Engineer: The antibody Fv covers a helix, a neighbouring strand and the acidic loop between them on RraB, a ribonuclease E inhibitor from Colwellia.

Target: MRKLSVLFSLLLIGSCEAGNDSATTQEFDYSKTDSELISTMVKMGSDVSKEHQITYLIYCSTEQQVKKILAGAIQQGFEDDYVSYSDKDKMWSTSLIKNLKLNLNEISSNRAMLAPLIPPNGCKPIRWGSIVEM

Starting heavy (HC) and light (LC) chains: VH: EVKLVESGGDLVKPGGSLKLSCAASGFDFIIYPMSWVRQTPDKRLEWVATISAAGGRKYYPDSVKGRFTISRDNAKNTLYLQMSSLKSEDTAMYYCARDRFSGQGIFDYWGQGTTVTVSS VL: DIELTQSPSSLTVTAGEKVTMSCKSSQSLLDDNGDRNLLTWYQQKPGQPPKLLIYWASTRESGVPDRFTGSGSGRDFTLTISSVQAEDLAVYYCQNSGRNSPTFGAGTKLELK

Backbone model:
Amino acid sequence: MRKLSVLFSLLLIGSCEAGNDSATTQEFDYSKTDSELISTMVKMGSDVSKEHQITYLIYCSTEQQVKKILAGAIQQGFEDDYVSYSDKDKMWSTSLIKNLKLNLNEISSNRAMLAPLIPPNGCKPIRWGSIVEM
Amino acid sequence: EVKLVESGGDLVKPGGSLKLSCAASGFDFIIYPMSWVRQTPDKRLEWVATISAAGGRKYYPDSVKGRFTISRDNAKNTLYLQMSSLKSEDTAMYYCARDRFSGQGIFDYWGQGTTVTVSS
Amino acid sequence: DIELTQSPSSLTVTAGEKVTMSCKSSQSLLDDNGDRNLLTWYQQKPGQPPKLLIYWASTRESGVPDRFTGSGSGRDFTLTISSVQAEDLAVYYCQNSGRNSPTFGAGTKLELK
Repeated sequence: MRKLSVLFSLLLIGSCEAGNDSATTQEFDYSKTDSELISTMVKMGSDVSKEHQITYLIYCSTEQQVKKILAGAIQQGFEDDYVSYSDKDKMWSTSLIKNLKLNLNEISSNRAMLAPLIPPNGCKPIRWGSIVEM
Repeated sequence: EVKLVESGGDLVKPGGSLKLSCAASGFDFIIYPMSWVRQTPDKRLEWVATISAAGGRKYYPDSVKGRFTISRDNAKNTLYLQMSSLKSEDTAMYYCARDRFSGQGIFDYWGQGTTVTVSS
Repeated sequence: DIELTQSPSSLTVTAGEKVTMSCKSSQSLLDDNGDRNLLTWYQQKPGQPPKLLIYWASTRESGVPDRFTGSGSGRDFTLTISSVQAEDLAVYYCQNSGRNSPTFGAGTKLELK
């Protein structure tokens, strides 16, 4: 395991979660959150000319919700990671991975490919993380 | 009904090559990581390879790394194991196994197996 | 690699008896959160592939009879069959099902008198 990858993935996941999302999904501002995370990664030394392994984080109440999202995402060209369950959070999770340029349009357009797969209730907003590529 | 059918097992000489296939049906193959697990003549079980559901991530134990390649064709619902530089210790029944939780190594369905014999 | 030691290597019992078998791991099988024991049990009947019985040390797979119980934590695990039936004639394997390379115990063979 790369020491750098573990540290940045955990930090970026935490830094993207600005409080619990109690607002409606149509009011969640992904663009602001994405812009802040990209800026942070650039300050940490990310080379924007390189592709980054972008990991989208899926959290849902049931295993079936996660598996259904996984099936659709694989058809859309995402790579999968393993499915997990957190007893603490009472949620099922998976990761969906693509190698993308570190820019707002690529990150948001690929999240938009996942949006139709997300059920209206039971899943958290889609956040992402990445390793800094220098 | 979940069904896994292995094929391609044969008698081969040391240093030879062989490709195993596993035909999957009765479930949505594309969302499941798949594995090969072998059972040697002394009845010991050994994990051989795992491939992610999309096929982009592959894992091997040191005993076969560099000699075996796992692959899948999601359009054909088929799992493969390409074996090369075969050794006598590779003699085993090779099972195709479905990984319940994306690489956690919990094998909820197994095929009937295909026999590989490596002998001079 | 994690080594799993199963004991006894074989058992001969009469139908209806309680059977207990052991699986001991060289390292703790608790996951990183300390929530789950990453230990799996399989049953392999003569002439058949292995069949999943129990995962996460104590969670019974769907369709597995209530007489099968998994227990234990950390390094020490037990499979118990509360009242053995003729159809339980098999070899029972434990498996490390963590993220490190999966490894299997050598098995416990269950025979009926």

Analyst: Numbering is sequential along each chain. All structures and binding outcomes here come from modelling, and none is measured.

Engineer: What does HC I31V + LC R36H do? HC I31 rests against target K67 and A71, and LC R36 forms a salt bridge with target D87.

Analyst: Predicted affinity increases, making this the parent sequence. HC V31 keeps the same helix contacts, while LC H36 only grazes target Y85 and D87. The salt bridge from HC R57 to target D81 also disappears, so the contacts don't explain the gain.

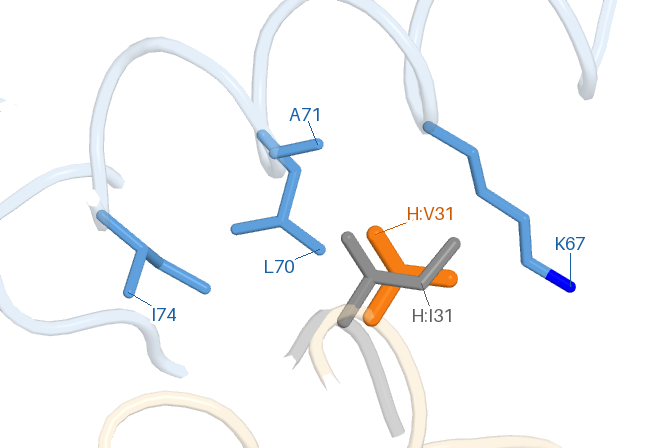
HC I31V beside target K67, L70, A71 and I74, with the old side chain gray, the new one orange and the target blue. Here and below, any dashes link polar atoms that lie close in one sampled model; the text follows the consensus of the predictions, so the two can differ.

Engineer: And HC V31W + G103D? V31 lies against target K67 and A71, and G103 brushes target R2.

Analyst: Computed binding goes down sharply, with no reliable placement of the antibody. Tryptophan may crowd the helix, or aspartate may strain CDR-H3.

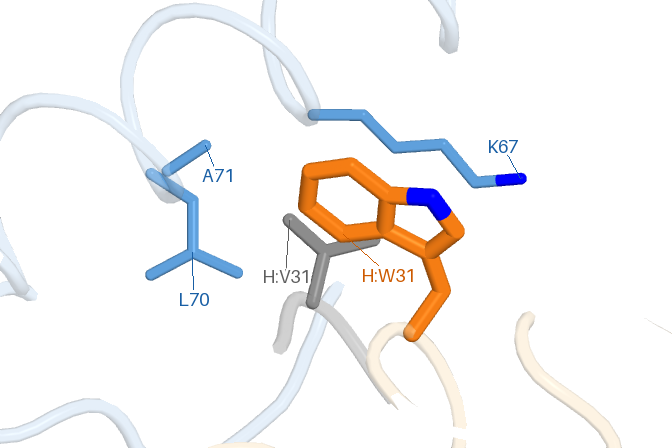
HC V31W with target K67, L70 and A71.

Engineer: Take HC F101L + LC D35E. HC F101 contacts target W92. LC D35 hydrogen-bonds to target S86 and the K88 backbone, and touches D87.

Analyst: The modelled interface improves, and both mutations are kept. HC L101 meets target E63, K67 and V83, with a backbone hydrogen bond to V83. LC E35 keeps the S86 bond and gains one to the D87 backbone, despite the like charge. Glutamate's longer reach may help, but the credit can't be divided.

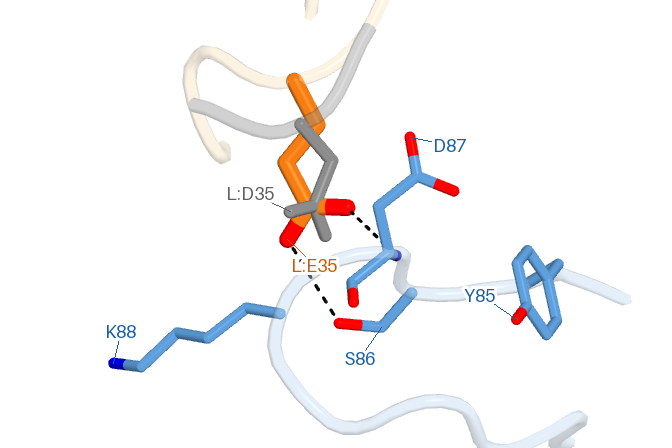
LC D35E with target Y85, S86, D87 and K88.

Engineer: How about HC S52G + L101V? S52 skims target E79 and D80, while L101 sits against target E63, K67 and V83.

Analyst: It comes out behind in the prediction. HC V101 keeps those partners, but HC I30 loses target Q75 and HC V31 loses target K67. Smaller side chains may support the helix contacts less well.

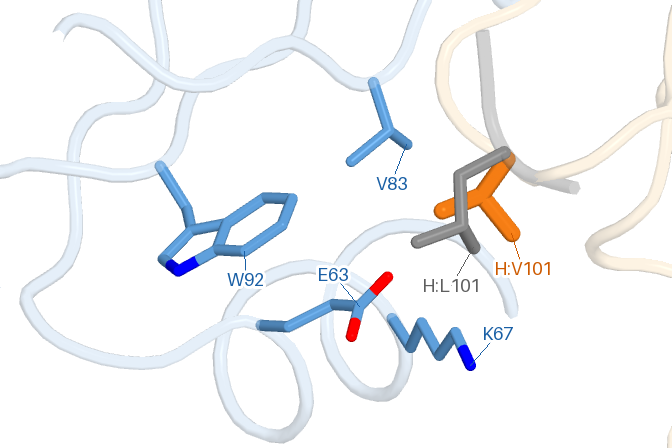
HC L101V with target E63, K67, V83 and W92.

Engineer: What of HC V31L + G56N? V31 touches target K67, L70 and A71, and the G56 backbone hydrogen-bonds to target E79.

Analyst: Predicted affinity decreases steeply, and the model can't settle on a complex. Leucine branches farther out than valine or isoleucine and may fit the helix poorly, or the CDR-H2 turn may need glycine.

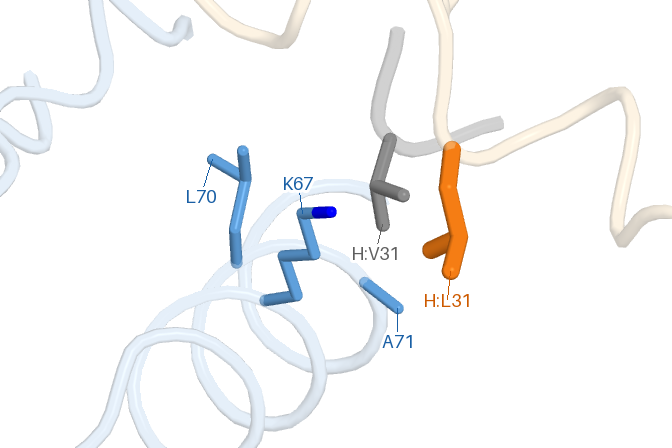
HC V31L with target K67, L70 and A71.

Engineer: Consider HC A53Q + A54E. Both alanines make backbone hydrogen bonds to target D80, and A54 also nestles against target I74 and E79.

Analyst: This is expected to reduce affinity greatly, and no dependable binding mode emerges. Longer side chains probably obstruct that close approach, and glutamate would bring negative charge to an acidic loop.

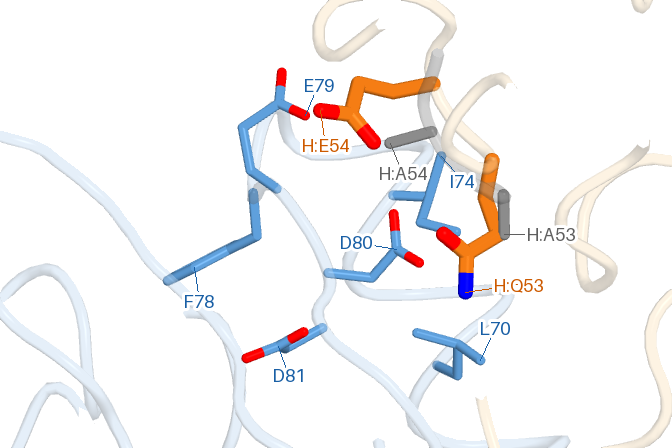
HC A53Q + A54E laid onto the parent's pose, with target L70, I74, F78, E79, D80 and D81.

Engineer: And HC V31W + G103W? V31 still faces target K67, L70 and A71, and G103 now grazes target Y82.

Analyst: The modelled interface deteriorates badly, leaving the pose uncertain. Bulk at HC 31 is again a suspect, though both V31W mutants also replace HC G103.

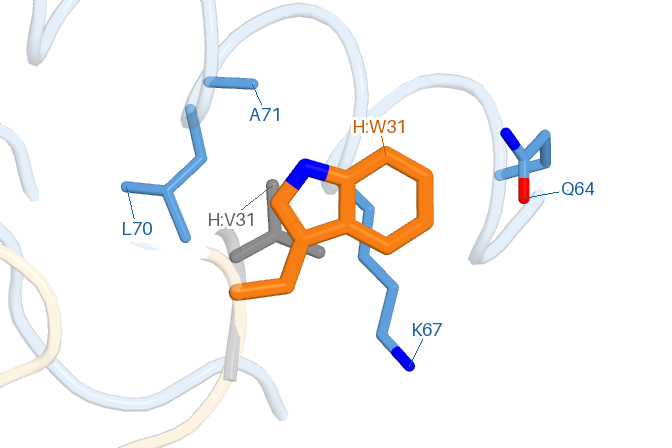
HC V31W with target Q64, K67, L70 and A71.

Engineer: What happens with HC P33Q + S102G? P33 has no consistent partner, and S102 lightly touches target Y82 and V83.

Analyst: Computed binding goes up substantially, giving a new parent sequence. HC Q33 leans on target Y82, and HC G102 forms backbone hydrogen bonds with target V83 and Y85, although HC Y32 loses its bond to target K67. Glycine plausibly lets CDR-H3 lie closer to the strand, while glutamine fills unused space.

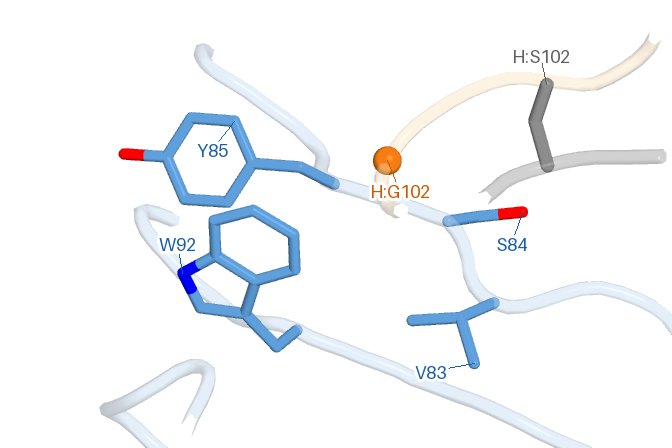
HC S102G, with the old binder laid onto the new pose, beside target V83, S84, Y85 and W92.

Engineer: What about HC S52I alone? The serine is only just in contact with target E79 and D80.

Analyst: It falls far behind in the prediction, without a trustworthy pose. A bulky, greasy side chain probably suits this close, acidic neighbourhood poorly.

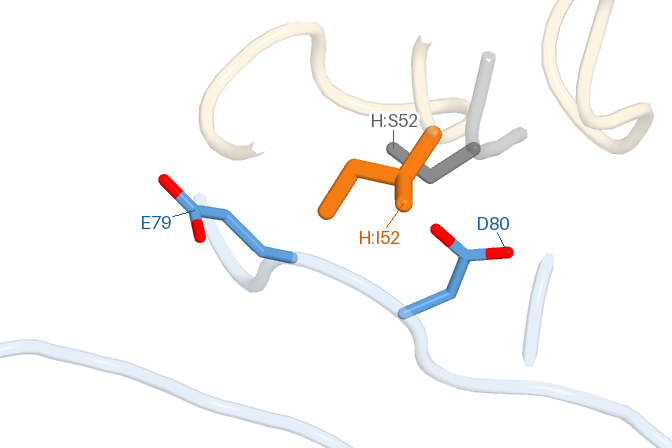
HC S52I with target E79 and D80.

Engineer: Take HC A53V + LC S101R. The HC A53 backbone bonds to target D80, and LC S101 brushes target M1 and R2.

Analyst: Predicted affinity decreases markedly, and the docking is unresolved. Even valine may be too large at HC 53, or the new arginine may repel target R2.

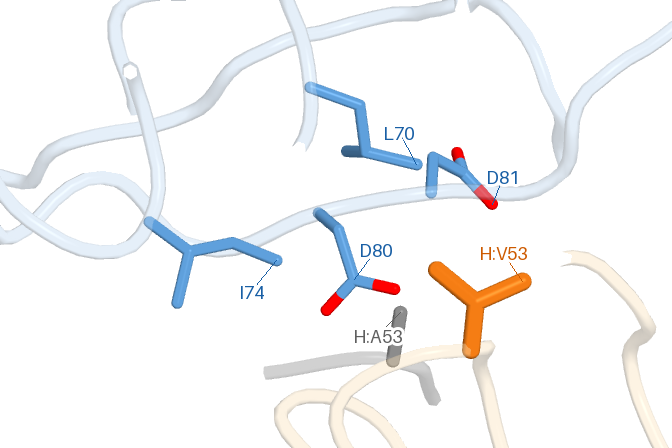
HC A53V with target L70, I74, D80 and D81.

Engineer: And the reversion HC L101F? The leucine contacts target E63, K67 and V83.

Analyst: This is expected to enhance affinity, and it joins the parent sequence. HC F101 keeps those contacts and adds target V66, L70 and W92, so the ring seems to fill the hydrophobic space between helix and strands better. HC Y32 regains its bond to target K67, while HC G102 loses its strand hydrogen bonds. The earlier gain with leucine may thus have come from LC D35E, though the background differs.

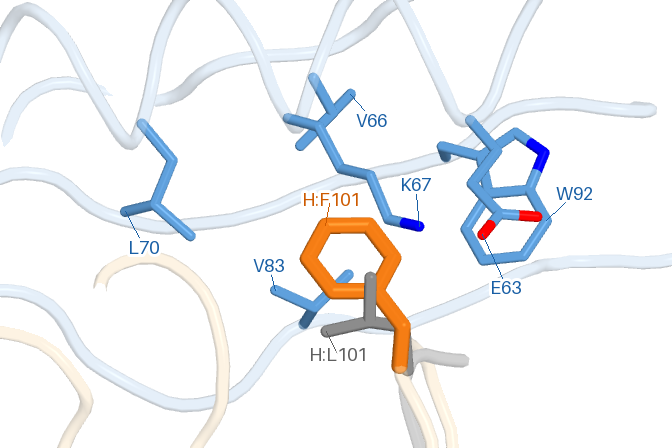
HC L101F with target E63, V66, K67, L70, V83 and W92.

Engineer: How does HC A53G + G102S fare? A53 has its backbone bond to target D80, and G102 skims target V83, S84, Y85 and W92.

Analyst: Computed binding goes down a long way, and the pose shifts. HC G53 keeps the D80 bond and HC S102 bonds to the target V83 backbone. However, HC V31 loses target L70, and HC F101 loses target E63 and V66. Weaker helix packing is the likely cost.

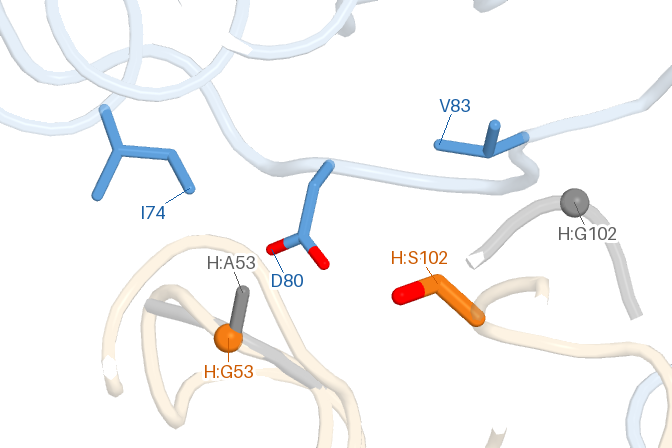
HC A53G + G102S, with the old binder laid onto the new pose, beside target I74, D80 and V83.

Engineer: What about HC R57N + Y59N? R57 hydrogen-bonds to target Q53 and lies along target D81, which Y59 grazes.

Analyst: The modelled interface deteriorates severely. HC N57 bonds to target E79 instead, HC N59 has no lasting partner, and HC I30 and V31 lose some helix contact. Asparagine lacks arginine's reach and positive charge, which may matter beside this acidic loop, but losing the tyrosine could also contribute.

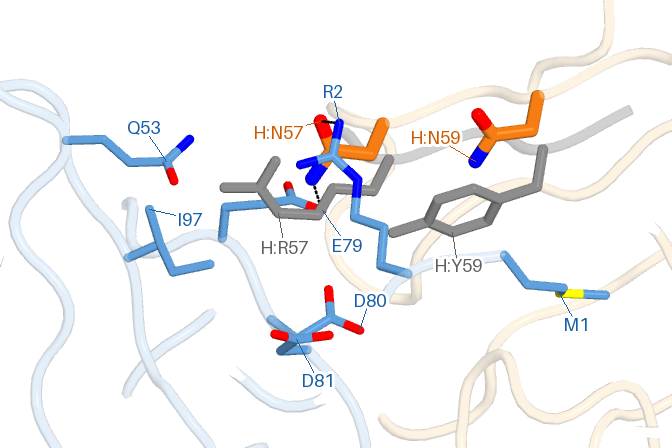
HC R57N + Y59N with target M1, R2, Q53, E79, D80, D81 and I97.

Engineer: And HC G102S by itself, replacing the glycine that skims target V83 through Y85 and W92?

Analyst: It comes out behind in the prediction. HC S102 bonds to the target V83 backbone, HC Q33 bonds to target D80 and D81, and HC R100 forms a salt bridge with target E63. Yet HC F101 loses target E63, V66 and K67, suggesting that glycine mainly helps its neighbour settle in. The larger drop with HC A53G added implies that alanine's methyl group is useful.

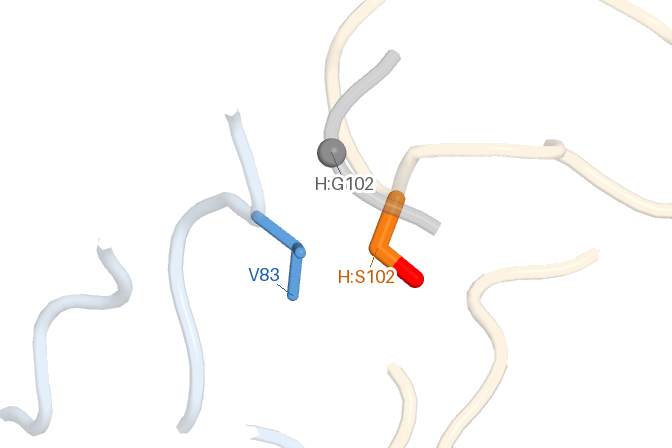
HC G102S, with the old binder laid onto the new pose, beside target V83.

Engineer: Which design is best overall?

Analyst: The one carrying HC I31V + P33Q + S102G and LC D35E + R36H, with HC F101 restored. It comes out far ahead of the start in the prediction, with a confidently modelled interface.

Its sequence: VH: EVKLVESGGDLVKPGGSLKLSCAASGFDFIVYQMSWVRQTPDKRLEWVATISAAGGRKYYPDSVKGRFTISRDNAKNTLYLQMSSLKSEDTAMYYCARDRFGGQGIFDYWGQGTTVTVSS VL: DIELTQSPSSLTVTAGEKVTMSCKSSQSLLDDNGEHNLLTWYQQKPGQPPKLLIYWASTRESGVPDRFTGSGSGRDFTLTISSVQAEDLAVYYCQNSGRNSPTFGAGTKLELK

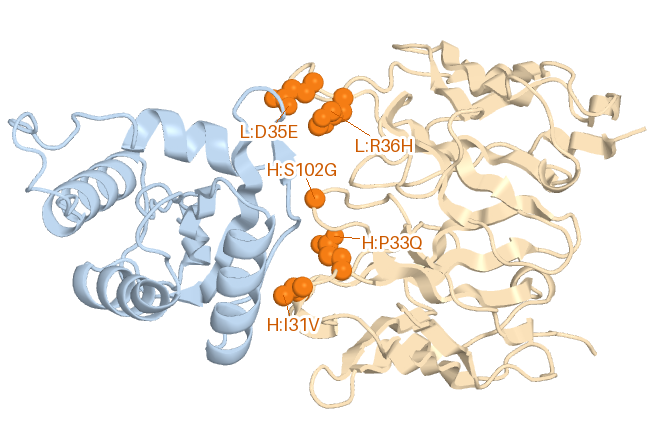
The whole final complex, with the target pale blue, the binder pale orange and side chains that differ from the start as orange spheres.

Engineer: So what does this target want from a binder?

Analyst: The predictions favor an aromatic ring at HC 101, between the target helix and target V83 and W92, with glycine beside it at HC 102. HC I30 and a compact V31 cover the helix, and HC Y32 bonds to target K67.

At the acidic loop, they favor small residues at HC 52, 53, 54 and 56, allowing backbone bonds to target E79 and D80, with HC R57 reaching target Q53 and D81. HC Q104 and LC R99 rest on target Y82, while polar LC E35 and H36 bond to target S86 and D87.

They disfavor bulk at HC 52 and extra polar bonds gained at the expense of helix packing. On the weaker evidence of paired mutations, they also disfavor larger side chains at HC 53 and 54, added negative charge by the acidic loop, leucine or tryptophan at HC 31, and replacing HC G56 or G103.